A Nanobody Against a LemA Family Protein

The target is a LemA family protein from Bacillota.

Target sequence: MVVMILVAVPWGVHNSLTKLREYAEGSYYYDNTGYAIYDGIDVREATANNLITLARKYTDVNTNLVGLIDELDYNVRLSQNSYGNFEEEAQVNQAMGDAAQALYEELKKTELEETDQKYPDQLIAQMESEQDKINRSSYNDDAREFNARLEKFPVNLLRGLAGVSPLATFDYE

Starting nanobody, numbered sequentially along its chain: QVQLQESGGGLVQPGGSLRLSCAASGTISSLSHMGWYRQAPGKERELVASILKSGLTKYAESVEGRFTISRDNVKNTLYLQMNSLKPEDTAMYYCRDYDTRSWGQGTQVTVSS

Backbone model:
Amino acid sequence: MVVMILVAVPWGVHNSLTKLREYAEGSYYYDNTGYAIYDGIDVREATANNLITLARKYTDVNTNLVGLIDELDYNVRLSQNSYGNFEEEAQVNQAMGDAAQALYEELKKTELEETDQKYPDQLIAQMESEQDKINRSSYNDDAREFNARLEKFPVNLLRGLAGVSPLATFDYE
Amino acid sequence: QVQLQESGGGLVQPGGSLRLSCAASGTISSLSHMGWYRQAPGKERELVASILKSGLTKYAESVEGRFTISRDNVKNTLYLQMNSLKPEDTAMYYCRDYDTRSWGQGTQVTVSS
């Protein structure tokens, strides 16, 4: 009886926590308003690529762009390869935003062709607007609610035995 | 890597039913999170329904109770059963495999009298 309790209880806790975690994870793909952070990150990646394409036209005019392009391109590729790991995906999404901001600021110092002058502001605003949608997604609240449940007694004593980890959030300032 | 092919679209009267299929081929390693999207002319593509590896389903409010997402793991096929169709359901319907970020080519659904 004691051996069955010591095995069955952690296994039962693992199954219950896994289901709760998966419910919260579902909001990443479809939240309470129909928005998906999954889709939002796709939009930010595409927008960052457009900013890279623009900036590459001017590397002969301003060589300071080269390193900033490489940094943003690296983070876009890393974002594309981070699917399945929310903690990594969230960290890279923030790093991608930071790299895009840095490239944008250097583009603002660059003499652009008349037809291109509007695009840096439009592209960075599009990335920021999409991050605002990500920040407002109910996924972030659902993840925090699940994580708070992991910290409550007696679950907090059993979670190491149950093998369930917290969920990353995607909101940031 | 994964190829997705939708079928089953067509013209249907209001109140009618259609069943969409999405056959997955290529390198299939395991069950994936999958979803159905739709795009009406002049509108953004929107999520209609999703299904997780566990079988947990979620639906847009506008289709809940009328549409059912399911899949056959043996055939590697995703389904969308659409009942009580309305003119506002008219759109190009796409399936998506979230793990590989793959899209199908789409199948047209037109609901008109």

All structures and outcomes described here were computed, not measured in an experiment.

1. The first trial made two substitutions, H33D in CDR1 and D99G in CDR3. The modelled interface improved greatly, and the pair became the current lead. In the starting design, the binder's H33 had packed on the target's Y29, while its D99 hydrogen-bonded to the target's Y83. Afterwards D33 took over the hydrogen bond to Y83, and G99 made only slight contact there. Elsewhere, the binder's R101 gained a hydrogen bond to the target's Y38 but lost its salt bridge with D42. A short acid at position 33 seems a good partner for a tyrosine hydroxyl, though the trial does not separate the two substitutions.

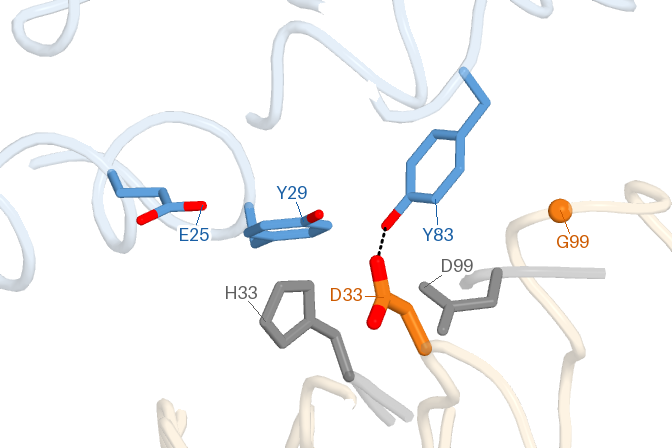
H33D + D99G in the binder, with the old side chains gray, the new ones orange, and target residues E25, Y29 and Y83 blue. Throughout, dashed lines are the polar contacts of just the one model drawn; a bond that most other predictions lack is treated as absent in the text.

2. Next came R96M, in CDR3. The variant scored far below the current lead, which was kept. R96 had packed on the target's Y38 and formed salt bridges with two target acids, D39 and D42. With M96, the modelling gave no placement that could be trusted, so no new contacts can be described. A likely reason is charge: methionine is long enough to reach out, but it cannot pair with acids.

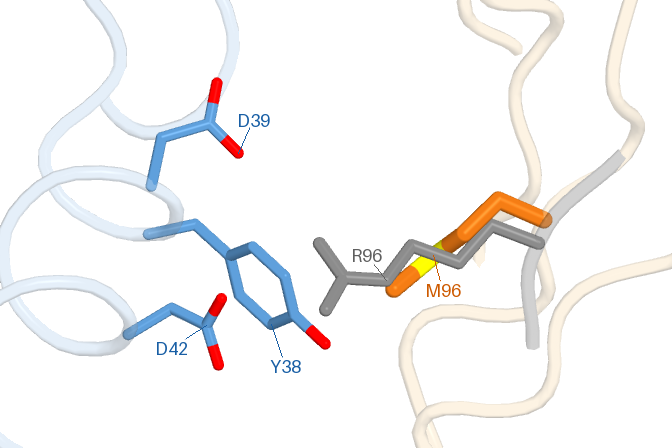
R96M in the binder, near target residues Y38, D39 and D42.

3. Two CDR3 substitutions were then combined, Y98V + R101W. The modelled interaction became much weaker, and the current lead stood. Before the change, the binder's Y98 packed on three target tyrosines, Y29, Y38 and Y83, and its backbone hydrogen-bonded to Y38. R101 hydrogen-bonded to Y38, paired with the target's E45 and packed on Q80. The variant had no reliable modelled pose. Valine lacks an aromatic ring and tryptophan lacks a positive charge, so either loss could have contributed; the trial cannot say which mattered more.

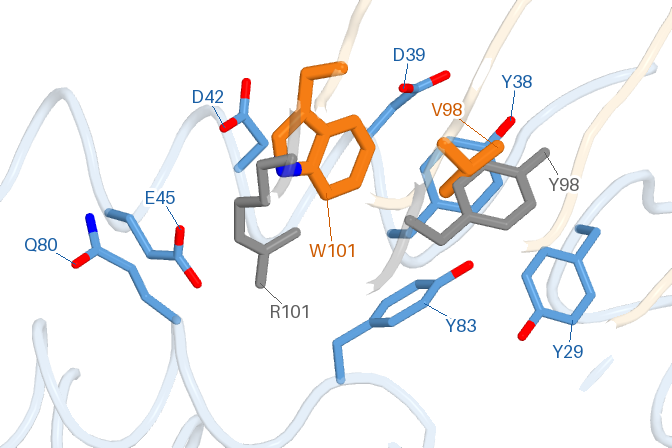
Y98V + R101W in the binder, with target residues Y29, Y38, D39, D42, E45, Q80 and Y83.

4. The fourth trial was L52D, a single substitution in CDR2. It scored far below the current lead and was dropped. L52 had packed on the target's Y29, a nonpolar side chain against an aromatic one. The model could not settle on a dependable position for the aspartate variant. The probable cause is polarity, since a charged side chain is a poor replacement for leucine in a packing role.

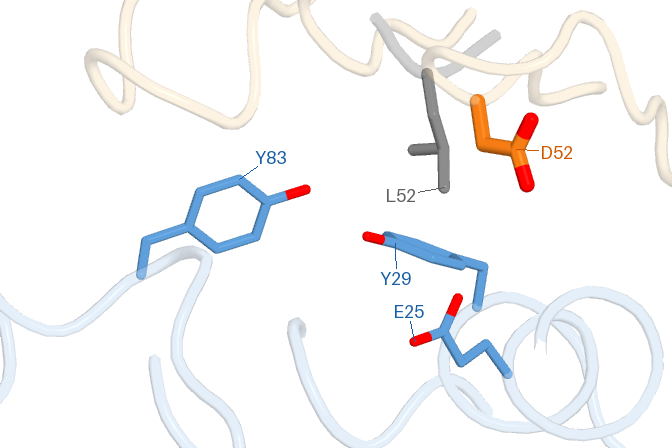
L52D in the binder, near target residues E25, Y29 and Y83.

5. L56I in CDR2 was paired with R101G in CDR3. The modelled interface deteriorated badly, leaving the current lead unchanged. L56 had packed on the target's E22, while R101 held its hydrogen bond to Y38, its salt bridge with E45 and its packing on Q80. No trustworthy pose emerged for the variant. Glycine removes the whole arginine side chain, charge included, which may be the heavier loss, but the trial did not test the two changes apart.

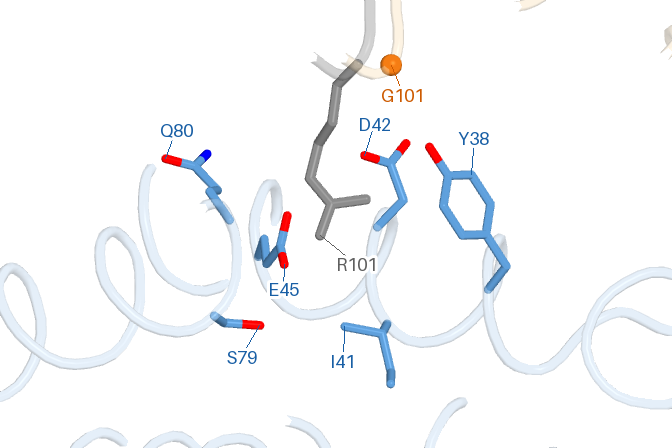
R101G in the binder, from the trial of L56I + R101G, with target residues Y38, I41, D42, E45, S79 and Q80.

6. Position 33 was revisited with D33Q. This variant fell far below the current lead and was not carried forward. Q33 kept the hydrogen bond to the target's Y83 and now packed on Y29 instead of Y83. The binder's R101 regained a salt bridge with D42 but lost its hydrogen bond to Y38. The contacts alone do not account for so large a drop. Glutamine is longer than aspartate and uncharged, and one or both differences may matter.

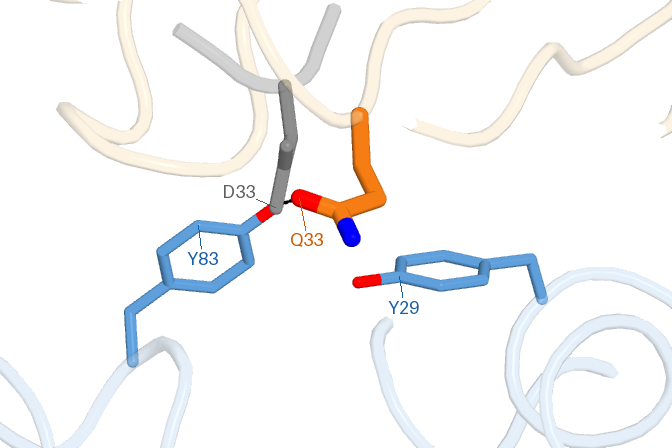
D33Q in the binder, beside target residues Y29 and Y83.

7. R96K kept a positive charge at position 96 of CDR3. Even so, the modelled interaction weakened, though less severely than with R96M, and the current lead remained in place. K96 still packed on the target's Y38 and still paired with D42, but the salt bridge with D39 was gone. The side chain of the binder's K58 gained a hydrogen bond to the backbone of Y30, which evidently did not compensate. Arginine's broader charged group may be better suited to serving two acids at once.

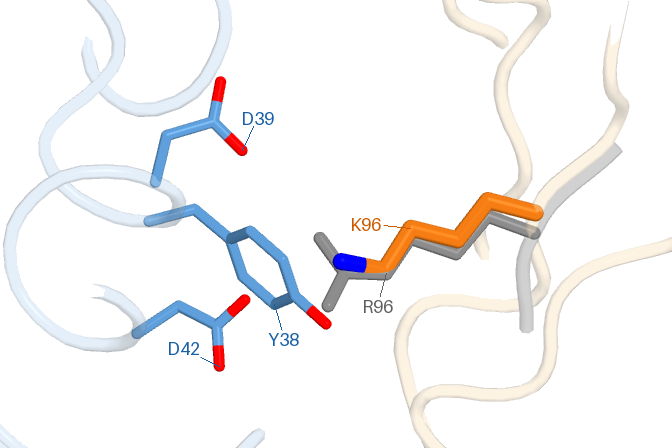
R96K in the binder, near target residues Y38, D39 and D42.

8. Y98N was tested together with R101W, both in CDR3. The result was again far below the current lead, so neither substitution was kept. The contacts at stake were the packing of the binder's Y98 on Y29, Y38 and Y83, and R101's links to Y38, E45 and Q80. The modelling offered no firm placement for the new side chains. Asparagine is polar and has no ring to set against the target's tyrosines, a plausible weakness, but R101W was present too and its share is unknown.

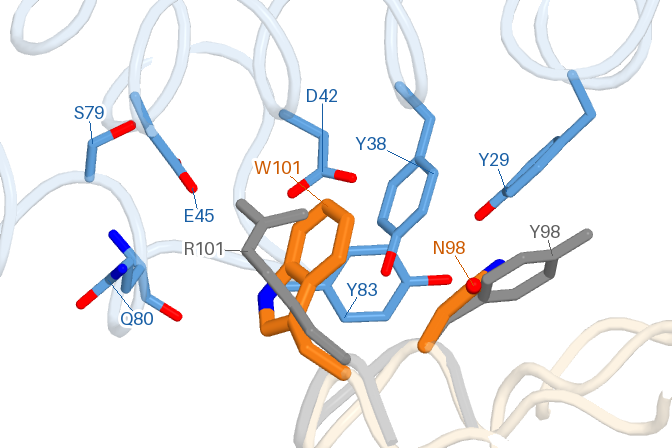
Y98N + R101W in the binder, laid onto the earlier design's pose, with target residues Y29, Y38, D42, E45, S79, Q80 and Y83.

9. S50T was a small substitution in CDR2. It scored above the current lead and replaced it. S50 had made only marginal contact with the target's Y29; T50 packed on it. Threonine keeps serine's hydroxyl and adds a methyl group, and that extra nonpolar surface probably helps against the tyrosine. Because the substitution was made alone, the predicted gain belongs to it.

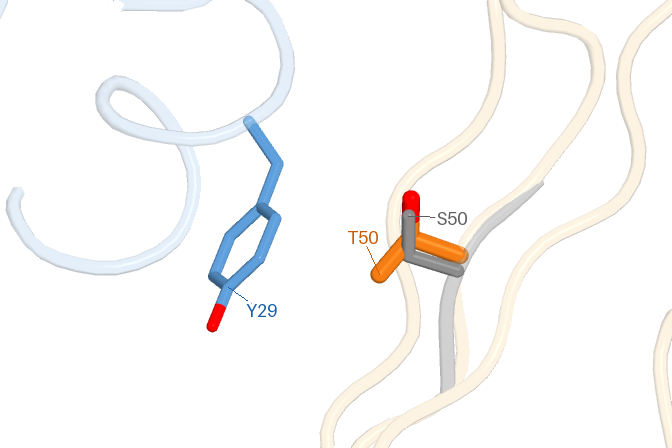
S50T in the binder, facing target residue Y29.

10. The tenth trial joined T50S with K58R, both in CDR2. The modelled interface deteriorated, and the current lead, with T50 and K58, was retained. S50 returned to a marginal contact with the target's Y29. R58 still packed on G26 and Y30, and its side chain added hydrogen bonds to the backbone of Y23 and Y30. Losing the threonine methyl fits the decline, given the previous trial, but the effect of K58R by itself remains unresolved.

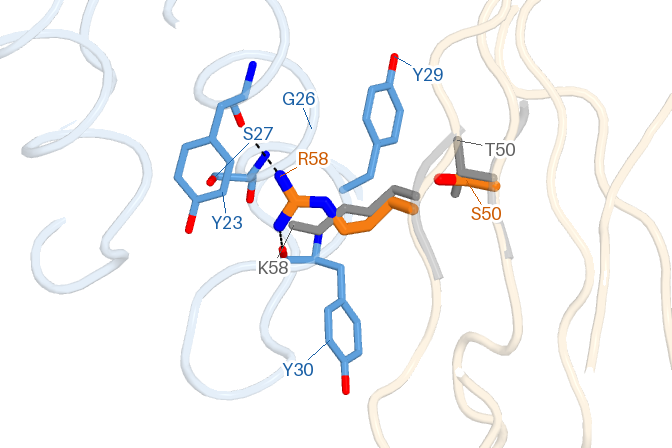
T50S + K58R in the binder, with target residues Y23, G26, S27, Y29 and Y30.

11. L52F replaced one nonpolar CDR2 side chain with a larger, aromatic one. The variant scored far below the current lead and was set aside. L52 had packed on the target's E25 and Y29. For F52 the model found no placement worth trusting. Since phenylalanine is also nonpolar, the difficulty may be its size: there may be too little room for a ring at this position.

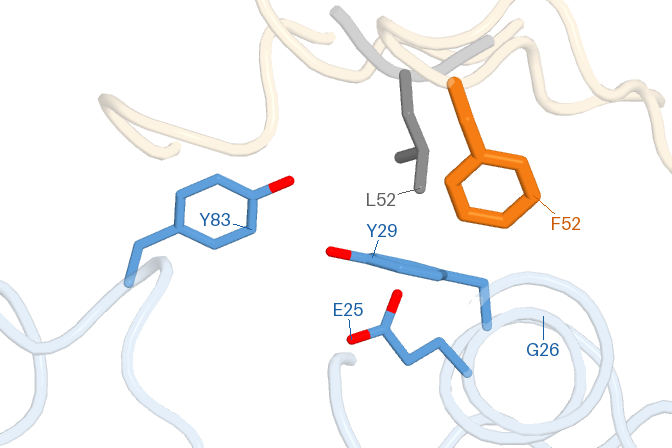
L52F in the binder, near target residues E25, G26, Y29 and Y83.

12. D33S put a small, neutral side chain at position 33 of CDR1. The modelled interaction became much weaker, and D33 stayed in the current lead. S33 lost the hydrogen bond to the target's Y83 and made only faint contact with Y29 and Y83. The binder's R101 shifted as well, gaining a salt bridge with D42 and a side-chain hydrogen bond to the backbone of S79 while giving up its contacts with Y38. Serine, shorter and uncharged, probably cannot replace the acid's link to Y83.

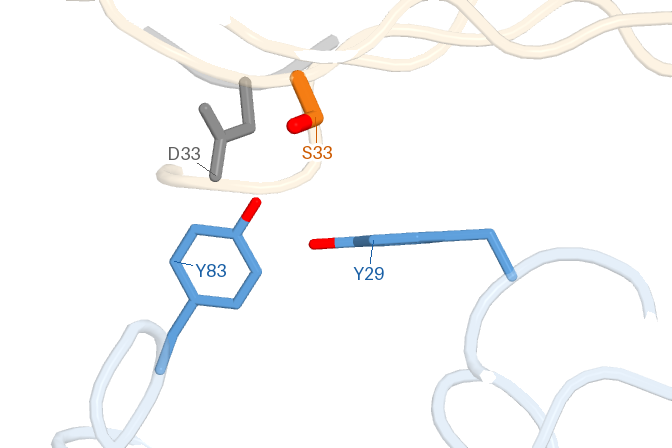
D33S in the binder, beside target residues Y29 and Y83.

13. G99S added a small side chain in CDR3. The variant scored about level with the current lead, which was left as it was. S99 packed on the target's Y83, where G99 had made only slight contact, and the side chain of the binder's R101 gained a hydrogen bond to the backbone of S79. These additions brought no clear predicted benefit, and the contacts do not show why.

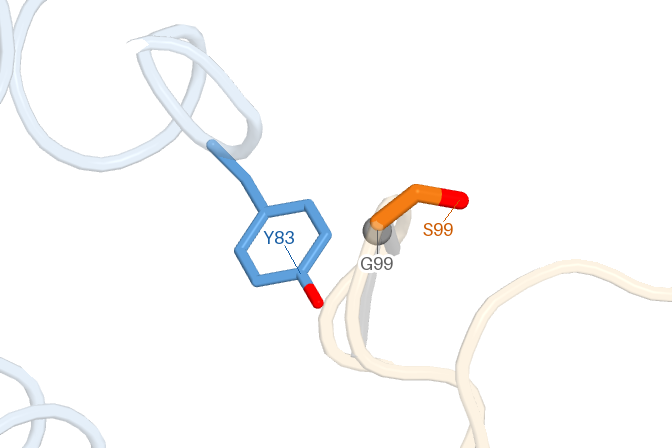
G99S in the binder, next to target residue Y83.

14. L56I in CDR2 came with Y98F in CDR3. The pair scored far below the current lead and was rejected. I56 packed on the target's E22, just as L56 had. F98 also kept the listed contacts of Y98: packing on Y29, Y38 and Y83, and the backbone hydrogen bond to Y38. Other contacts moved, however: T50 no longer packed on Y29, and R101 exchanged its contacts with Y38 for a salt bridge with D42. Y98F removes a hydroxyl, but the direct contacts do not explain the size of the fall, nor which substitution caused it.

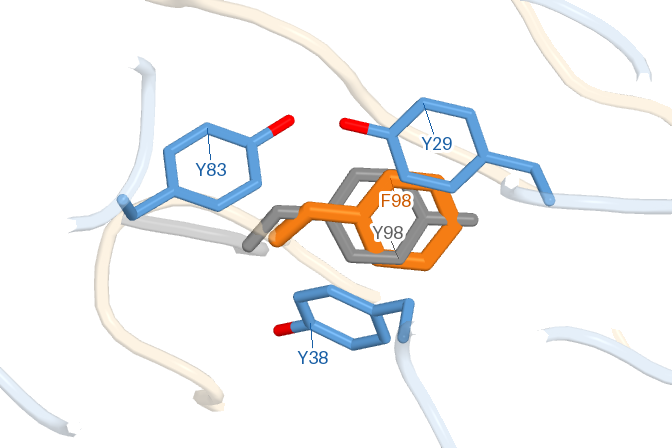
Y98F in the binder, from the trial of L56I + Y98F, with target residues Y29, Y38 and Y83.

15. I28D in CDR1 was combined with K58I in CDR2. The modelled interface improved, and the pair entered the current lead. Neither I28 nor D28 had a steady contact with the target. K58 had packed on the target's G26 and Y30; I58 packed on both and on Y29 as well. The side chain of the binder's R101 also gained a hydrogen bond to the backbone of S79. A nonpolar side chain plausibly suits this glycine and tyrosine surface, though the separate contribution of I28D is unknown.

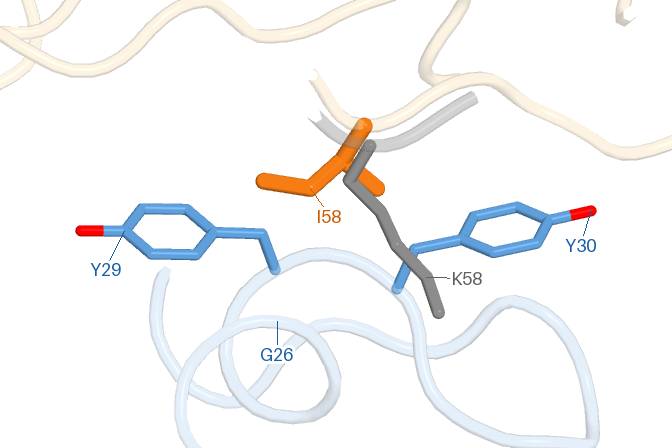
K58I in the binder, from the trial of I28D + K58I, with target residues G26, Y29 and Y30.

16. D97N and R101I were made together in CDR3. The variant scored far below the current lead, which was kept. Residue 97 touched the target's Y38 only lightly both before and after. R101 had bonded to and packed on Y38, paired with E45 and hydrogen-bonded to the backbone of S79; I101 merely packed on Q80. The lost positive charge is the more visible change, but D97N was not tested alone.

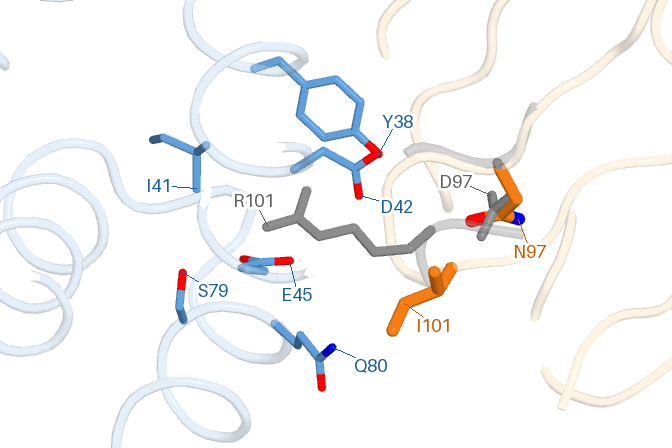
D97N + R101I in the binder, with target residues Y38, I41, D42, E45, S79 and Q80.

The best design overall was therefore the lead from trial 15, predicted to be far better than the start. It carries I28D, H33D, S50T, K58I and D99G.

Final design: QVQLQESGGGLVQPGGSLRLSCAASGTDSSLSDMGWYRQAPGKERELVATILKSGLTIYAESVEGRFTISRDNVKNTLYLQMNSLKPEDTAMYYCRDYGTRSWGQGTQVTVSS

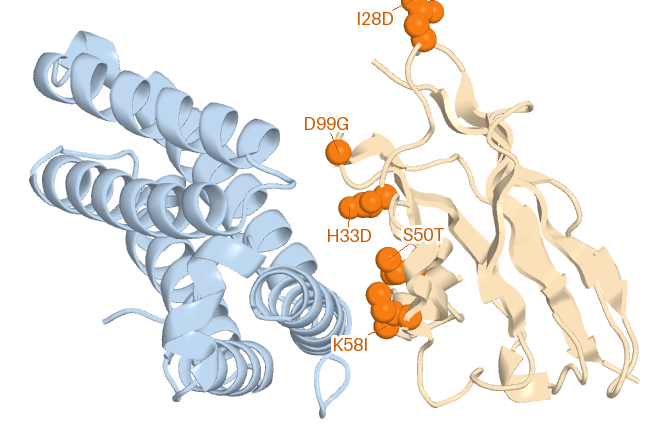
The whole final complex, with the target pale blue, the binder pale orange, and the side chains that differ from the start shown as orange spheres.

What this target wants from a binder

The predictions favor a nanobody that sets nonpolar and aromatic side chains against the target's tyrosines and positive charges against its acids. At position 96, arginine is preferred: lysine was predicted to be worse and methionine far worse. Arginine is also the safest choice at 101, near Y38 and E45, although every replacement there was tested alongside another change. The same caution applies to tyrosine at 98, among Y29, Y38 and Y83.

Position 33 favors aspartate, facing Y83; glutamine and serine both fell far behind. Position 52 favors leucine, and both a charge and a larger ring are best avoided. Threonine at 50 is supported by a substitution made alone. Isoleucine at 58 looks promising beside G26, Y29 and Y30, but it arrived together with I28D. Position 99 appears tolerant, with glycine and serine about equal.